# Reading a minibinder's interface with an SRPBCC domain

A tryptophan on one of the target's strands is the landmark of this site, which also takes in a second strand tryptophan and a helix bearing both nonpolar and charged side chains. The target is an SRPBCC domain-containing protein from Alphaproteobacteria.

Target sequence, possibly one domain of the protein: MSLETVTVDQRIATTADRVWARISTPEGIATWWAPGNIAPVVGHEFTMDMYKWGQVRCRVIEVMPLEKLAYTFGDWELHWTITRDEGGCVLRLEHKGFDLDKEQDRIAFENMGKGWAGTVLPRLAQGLVAAA

Starting binder, with 77 residues and three helices: SEKEKEKKRNRKEFEEIFKEFKKVLKKHPDDKDVKQLNFVFLAPGGFMPDEDSDFYLSTRLLERLLKILQKLVKKLQ

Computed backbone of the complex, before any changes:
């Protein structure tokens, strides 16, 4: 079994601590993605409320404050990293665990990056810049 | 335009397929393949649960989703 990863980078003209607050807290994550009782504590279990799409169970698996947050998302994992650069920072998502031997995972793999890069992460970035 | 008509027809068909899937999910909420298929329906929407109107749904994508759903229904009989 060979697992694949979708990787998306989003540059954001703000500080790492502001990006961290948006990805690691309930009030933050709801501004750009969906409601969820996320907390940056390894082992913390929570759900993401996707409204008519239902709820997704998650468990935090890695925390490095201001740098790394990872959690399970269904049968997949979301790995978020924040890297500082001269004009702000880059938020990287690695959406891991797509089994391309399964047709449903292949469909998801082909489409997830478009949504992350084209809609979801730009919304996060725009919200942070506007608030500053 | 012909592209706008296809977009509307395909979105309507997607919603019908998803409606039929939700019946399966209600009957088999703990089945691993059912749970995973639910996440796959999110992918065409770009993970924006309060918005589903601007993504492109090709006829080929809809055929693939329907085939997966039909196979899952047979498995769970």
């Amino acid at each position: 079994m060979s697992l694949e990863t979708v990787t998306v980078d989003q540059r954001i003209a703000t500080t790492a601590d502001r990006v961290w607050a948006r990805i690691s807290t309930p009030e933050g994550i709801a501004t750009w993605w969906a409601p969820g009782n996320i907390a940056p504590v390894v082992g913390h279990e929570f759900t993401m409320d996707m409204y008519k799409w239902g709820q997704v169970r998650c468990r935090v698996i890695e925390v490095m404050p201001l740098e790394k947050l990872a959690y399970t998302f269904g049968d997949w994992e979301l790995h978020w990293t924040i890297t500082r650069d001269e004009g702000g920072c880059v938020l990287r998502l690695e959406h891991k665990g797509f089994d391309l031997d399964k047709e449903q995972d292949r469909i998801a793999f082909e489409n997830m990056g478009k949504g992350w890069a084209g809609t979801v992460l730009p919304r996060l970035a725009q919200g942070l810049v506007a608030a500053a | 335009s012909e592209k706008e008509k296809e977009k509307k027809r395909n979105r309507k068909e997607f919603e019908e397929i998803f409606k039929e899937f939700k019946k399966v999910l209600k009957k088999h909420p703990d089945d691993k393949d059912v749970k995973q298929l639910n996440f796959v329906f999110l992918a065409p929407g770009g993970f924006m649960p309060d918005e589903d109107s601007d993504f492109y749904l090709s006829t080929r994508l809809l055929e693939r989703l329907l085939k997966i759903l039909q196979k899952l229904v047979k498995k769970l009989q």

Every structure and binding outcome here is a computer prediction rather than a measurement.

At the start, binder F14, F18, F41 and L42 gather around that landmark, target W53. Binder helix 2 also reaches target W76, M112 and W116, while helix 3 lies against target I107. Each round makes two substitutions in the reference, the best binder so far.

## Round 1

What follows from K22->D in helix 1 and G46->W in helix 2?

The pair is predicted to impair binding severely. Binder K22 has no stable partner, and G46 only grazes target G115. The variant cannot be placed reliably; tryptophan may need more room than the glycine position offers.

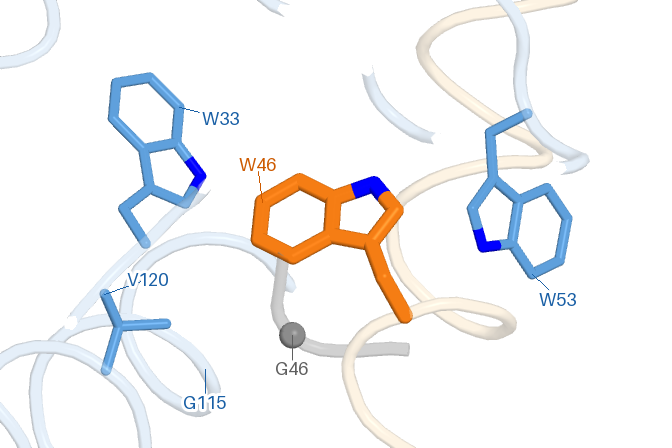
G46->W, laid onto the reference pose near target W33, W53, G115 and V120, with the old residue gray, the new orange and the target blue. Each close-up shows one of several predicted models, with close polar atoms joined by dashes; the text follows the consensus of the predictions, so the two can differ.

## Round 2

How does the binder fare with F18->H in helix 1 and F47->M in helix 2?

Predicted binding is about the same, so the reference stays. Histidine still rests on target W53. Methionine keeps the backbone hydrogen bond to target W33 and the packing against M112 and W116, and also reaches F73. Its flexible nonpolar chain seems an adequate substitute for the ring.

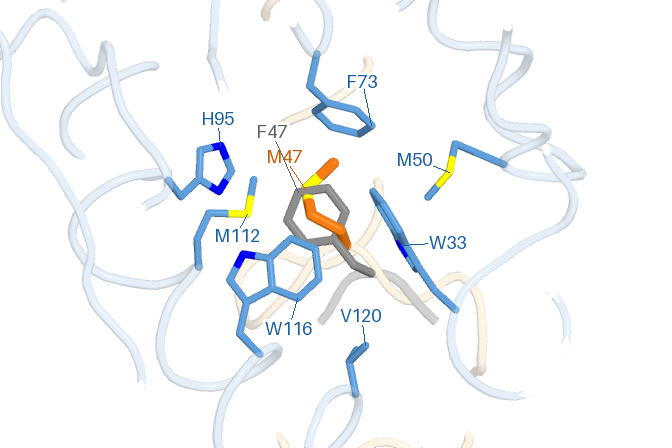
F47->M among target W33, F73, M112 and W116.

## Round 3

What if F47->Y accompanies R64->M in helix 3?

This is predicted to impair binding greatly, and the bound arrangement becomes uncertain. In the reference, binder R64 forms salt bridges with target E103 and E110, which methionine cannot make. Tyrosine meanwhile brings a hydroxyl to a largely nonpolar patch. Either could be costly.

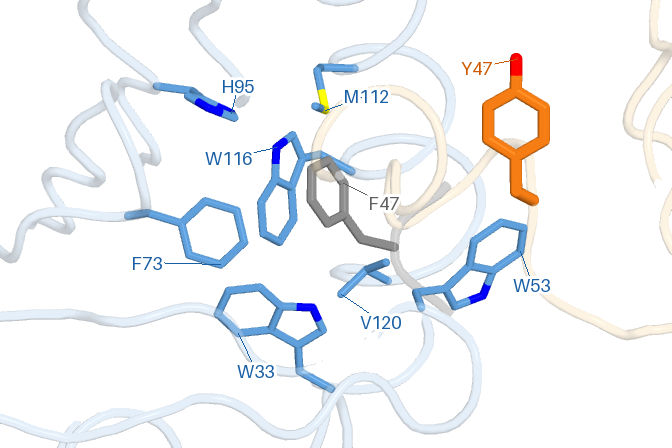
F47->Y, laid onto the reference pose near target W33, F73, M112 and W116.

## Round 4

What comes of D52->E in the loop and L65->M in helix 3?

They leave predicted binding essentially unchanged and are not kept. Neither acid at binder position 52 engages the target steadily. Methionine only brushes target I107, where leucine packs, while a new salt bridge from binder E51 to target K52 may compensate.

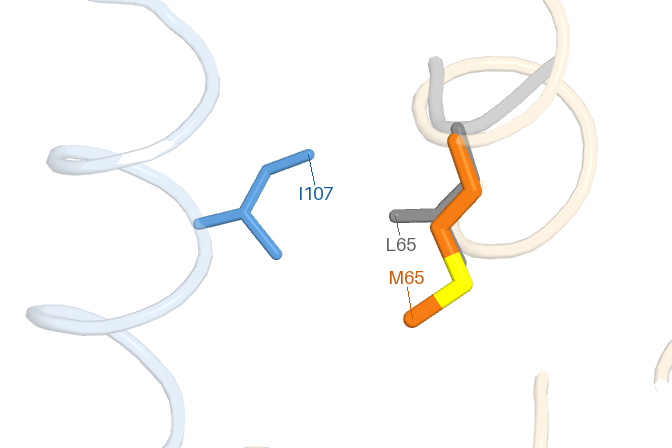
L65->M beside target I107.

## Round 5

How do F14->L in helix 1 and R64->Y compare with the reference?

They are predicted to impair binding sharply. With no dependable model of the complex, the cause is an inference: leucine removes an aromatic partner of target W53, and tyrosine offers no positive charge to target E103 and E110.

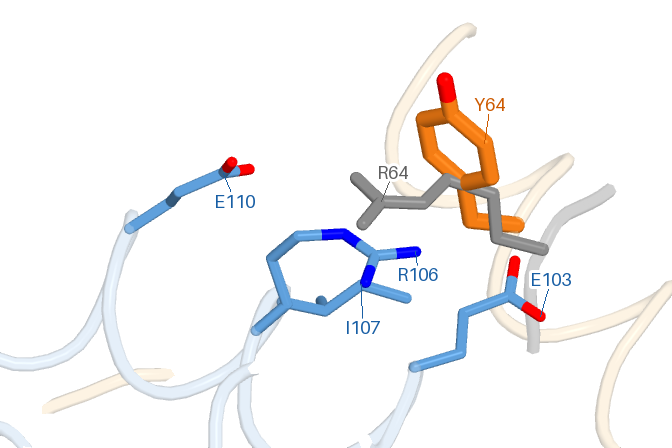
R64->Y near target E103, R106, I107 and E110.

## Round 6

What happens when helix 1 takes both F14->D and F18->Y?

Binding is predicted to be heavily impaired, and the variant finds no convincing placement. Both binder phenylalanines lie against target W53 in the reference. Since position 18 accepts histidine in round 2, the short, charged aspartate is the likelier problem, though it is not tested alone.

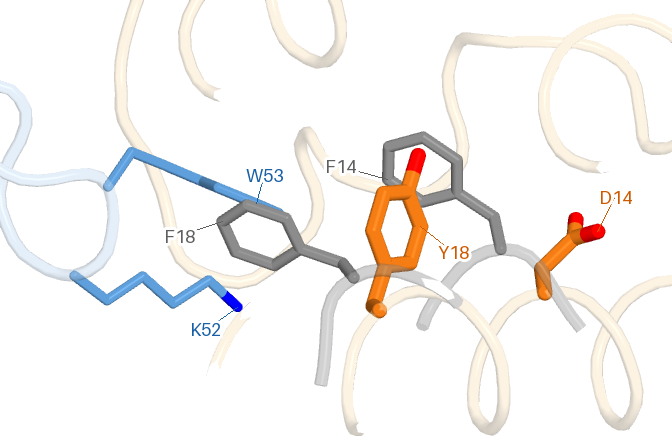
F14->D and F18->Y beside target K52 and W53.

## Round 7

What is the effect of F41->Y in helix 2 with R64->K?

Though conservative, these substitutions are predicted to impair binding greatly, leaving the pose unresolved. Binder F41 normally meets target W53, where an added hydroxyl may fit poorly. Lysine keeps the charge but perhaps cannot span target E103 and E110 as arginine's broad tip does.

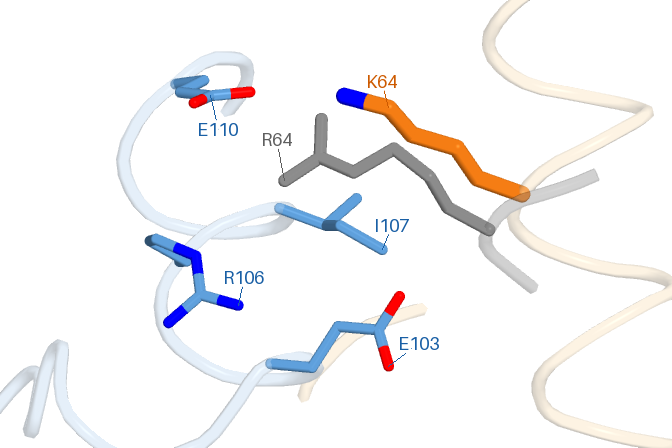
R64->K with target E103, R106, I107 and E110.

## Round 8

Where do P44->Q in helix 2 and I68->V in helix 3 lead?

They are predicted to improve binding greatly, and this variant becomes the reference. Binder P44 has no lasting contact, whereas Q44 hydrogen-bonds to target N111. Removing proline may also steady the helix. Valine, like isoleucine, sits against target E103 and Q104.

The pose shifts, bringing binder E15 onto target W53 and binder V40 onto target W76, while binder D50 loses its salt bridge to target R123. Neither substitution can be credited separately.

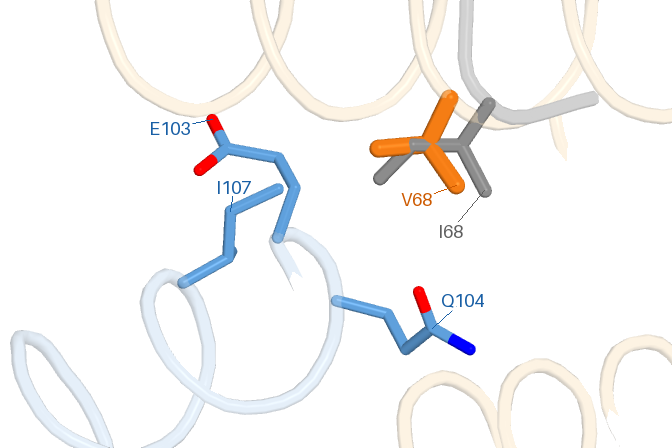
I68->V beside target E103, Q104 and I107.

## Round 9

What if helix 2 carries D33->P and F39->L?

The combination is predicted to impair binding severely. Proline gives up a faint contact with target Q104 and may distort the helix. Leucine keeps target G74 but trades D75 for V56, F73 and W76. Binder A43 loses those last two, suggesting that the new packing comes at a neighbor's expense.

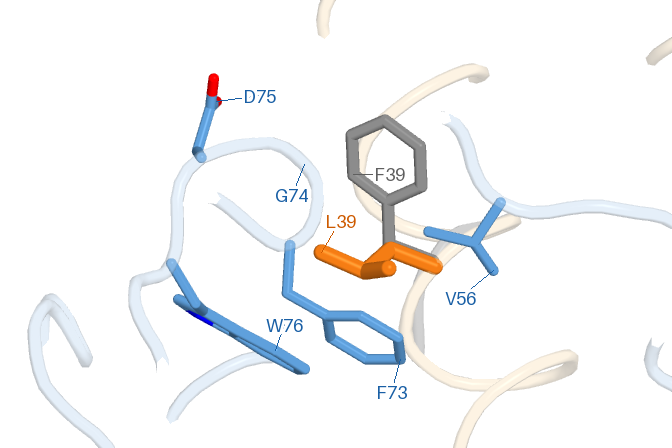
F39->L among target V56, F73, G74, D75 and W76.

## Round 10

How does E15->W in helix 1 work out alongside G46->L?

Predicted binding is greatly impaired. Tryptophan lies against target K52 and W53 but forfeits glutamate's salt bridge to K52. Leucine reaches target W33, M50 and W116, yet binder F39, L42 and A43 all lose contacts, as though the added bulk displaces helix 2.

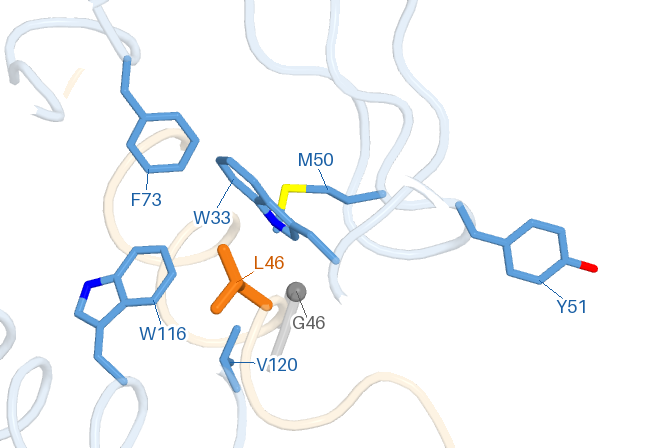
G46->L near target W33, M50 and W116.

## Round 11

What do A43->R in helix 2 and F55->V in the loop do?

Together they are predicted to impair binding sharply. Alanine nestles among target F73, W76 and M112, whereas arginine, probably too long and polar for that spot, keeps only M112. Valine loses the hold that binder F55 has on target N111, K114 and G115.

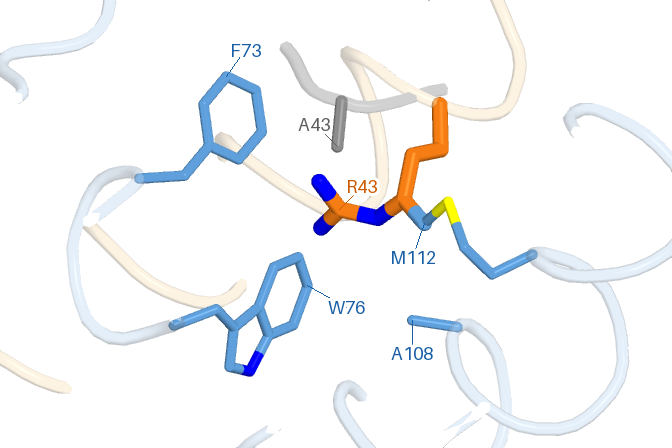
A43->R among target F73, W76, A108 and M112.

## Round 12

What results from F39->Q and L42->I, both in helix 2?

This pair is predicted to improve binding and is carried forward in a new reference. Where phenylalanine packs against target G74 and D75, glutamine meets D75 and W76 and hydrogen-bonds to the D75 backbone. An amide may suit this loop because it can satisfy an exposed backbone group. Isoleucine keeps target G54, Q55 and V56 while exchanging W53 for M50. Either substitution could contribute.

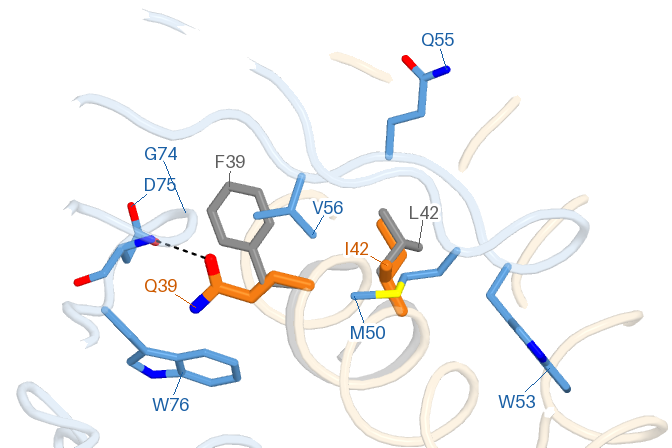
F39->Q and L42->I with target M50, W53, V56, D75 and W76.

## Round 13

How does G46->W fare when paired with R64->N?

The variant is predicted to impair binding heavily. Tryptophan packs against target W33 and M50, where glycine merely skims M50 and W53. Asparagine retains target I107 but loses the salt bridges to E103 and E110. Lost charge pairing, crowding at binder position 46, or both may outweigh the added packing.

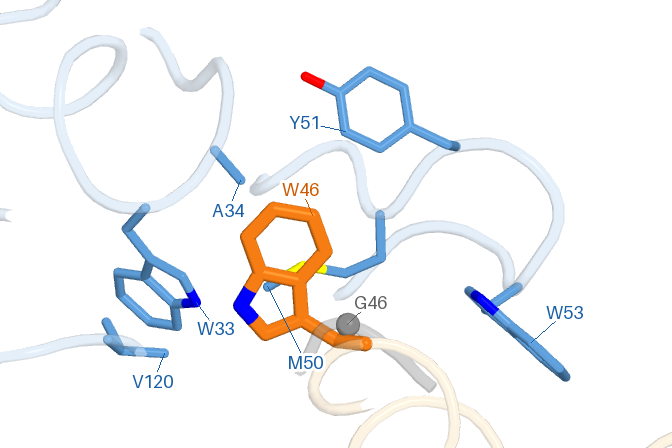
G46->W near target W33, M50, Y51 and W53.

## Round 14

What about M48->L in the loop with L61->W in helix 3?

These are predicted to impair binding. Binder position 48 only grazes target W53 either way. Tryptophan keeps target N111 and adds packing on I107 and a hydrogen bond to its backbone. However, binder L65 loses target I107 and binder Q36 loses its hydrogen bond to target Q104, so the large ring may disturb the surrounding fit.

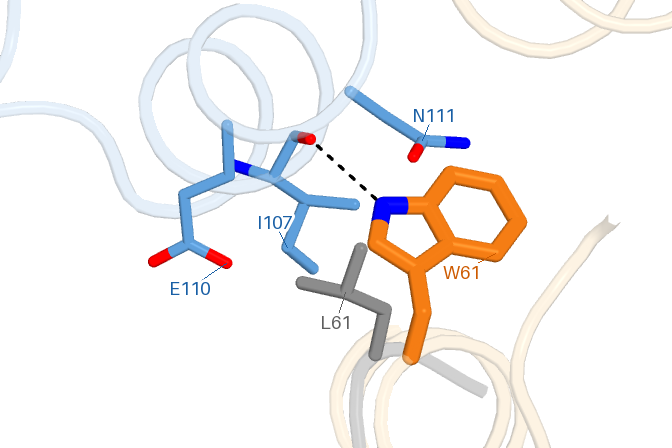
L61->W beside target I107, E110 and N111.

## Round 15

What happens with F47->L and R64->S?

Binding is predicted to be impaired. Leucine touches the same target residues as phenylalanine: M112, G115, W116 and V120. Serine stays on target I107 without arginine's salt bridges, and binder Q44 and F55 both let go of target N111. Those losses plausibly explain the decline.

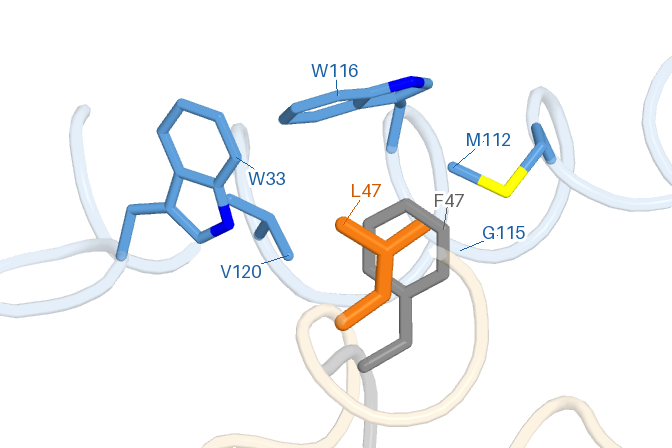
F47->L among target M112, G115, W116 and V120.

## Round 16

How does the design respond to Q36->S and A43->V in helix 2?

Predicted binding holds about level, and the reference stands. Serine preserves the hydrogen bond to target Q104, and valine preserves alanine's contacts with target F73, W76 and M112. Read alongside round 11, this suggests room for a small nonpolar side chain at binder position 43.

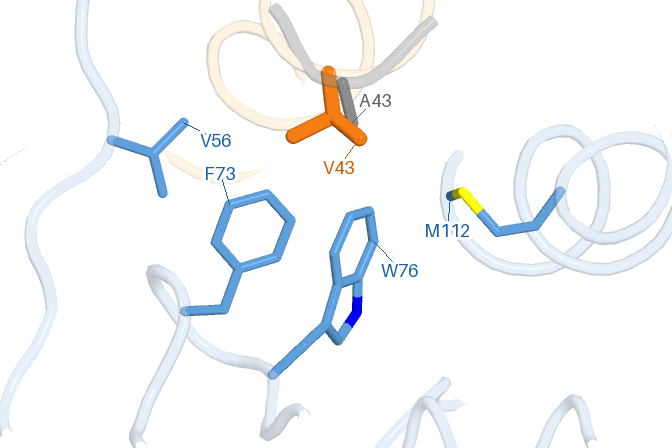
A43->V among target V56, F73, W76 and M112.

## Round 17

What follows from V40->L in helix 2 and L57->V in the loop?

They are predicted to impair binding. The longer leucine keeps target Q104 and A108 but swaps W76 for I107, and binder A43 also loses target W76. In the loop, binder positions 55 and 57 both part from target N111. Valine may simply fit position 40 more closely.

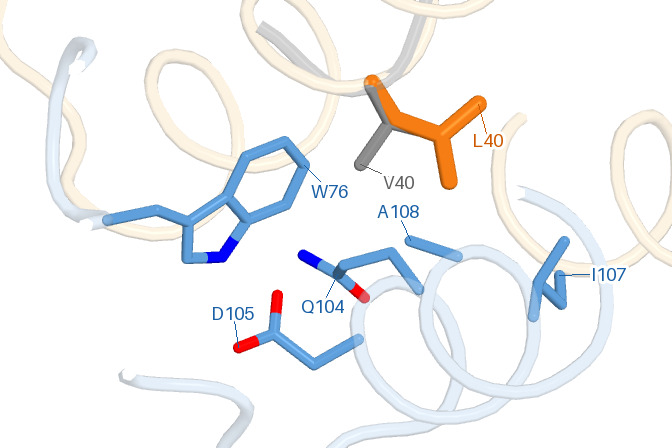
V40->L near target W76, Q104, I107 and A108.

## Round 18

Where do F47->I and L57->Q leave the design?

The two are predicted to impair binding severely. Isoleucine retains phenylalanine's partners, and glutamine loses only a light touch on target N111, so the direct contacts explain little. Binder F55, however, comes away from target N111, K114 and G115, which hints at a rearranged loop.

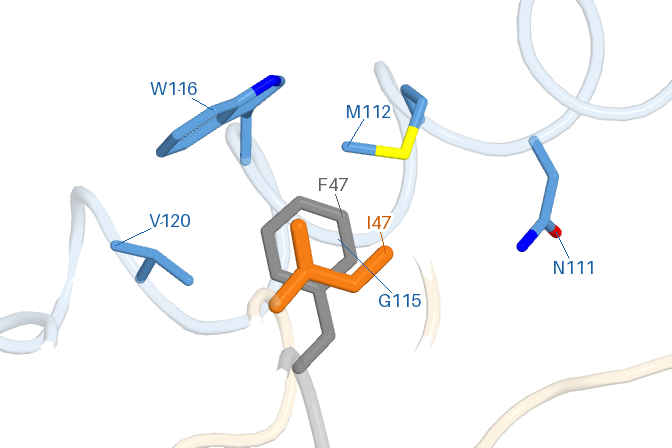
F47->I among target N111, M112, G115, W116 and V120.

## Round 19

What is the effect of I42->L and G45->V in helix 2?

This pairing is predicted to impair binding and is not kept. Leucine trades target Q55 for W53. Valine packs against target W53 but lacks glycine's backbone hydrogen bond to it. Helix 1 seems to be nudged aside: binder K19 and K22 now meet target W53, while binder F14 leaves it and E15 loses its salt bridge to target K52.

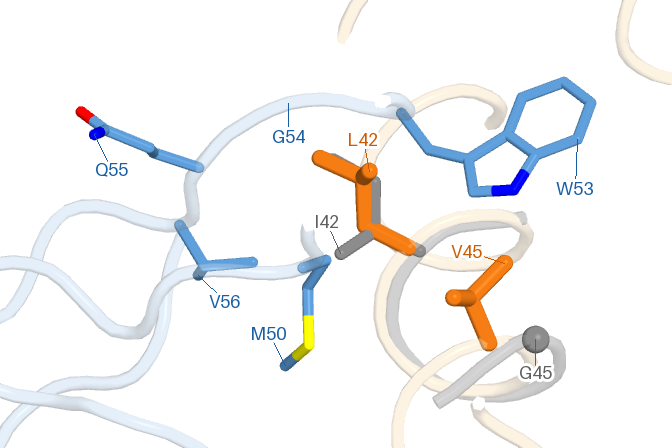
I42->L and G45->V with target M50, W53, G54, Q55 and V56.

## What the target asks of a binder

The best design is the round 12 variant, which carries F39->Q, L42->I, P44->Q and I68->V. Its interface is modelled with confidence, and it is predicted to bind far better than the start.

Final sequence: SEKEKEKKRNRKEFEEIFKEFKKVLKKHPDDKDVKQLNQVFIAQGGFMPDEDSDFYLSTRLLERLLKVLQKLVKKLQ

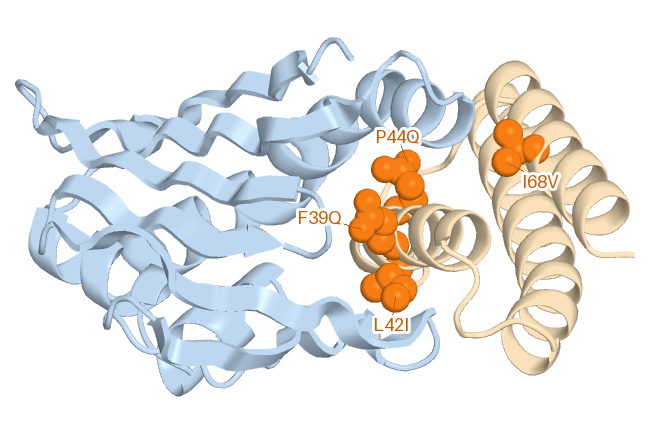
The final complex, with the target pale blue, the binder pale orange and side chains that differ from the start as orange spheres.

Because substitutions come in pairs, preferences at single positions are inferences. Along binder helix 2, the predictions favor compact nonpolar side chains: valine at 40 and alanine or valine at 43 against target W76, and isoleucine at 42 against target M50 and V56. Position 47 suits phenylalanine against target M112 and W116, with methionine tolerated in the starting design. Polar residues are favored where they find hydrogen bonds: binder Q39 with the target D75 backbone, Q44 with target N111, and glutamine or serine at 36 with target Q104.

Around that helix, the predictions favor aromatic rings at binder 14 and 18 against target W53, glutamate at 15 opposite target K52, phenylalanine at 55 against the target helix, and arginine at 64 between target E103 and E110. Every variant replacing that arginine is predicted to bind worse, even with lysine.

They disfavor replacing binder glycines 45 and 46 with bulkier residues, putting a long charged side chain at 43, and adding packing that costs neighboring residues their contacts.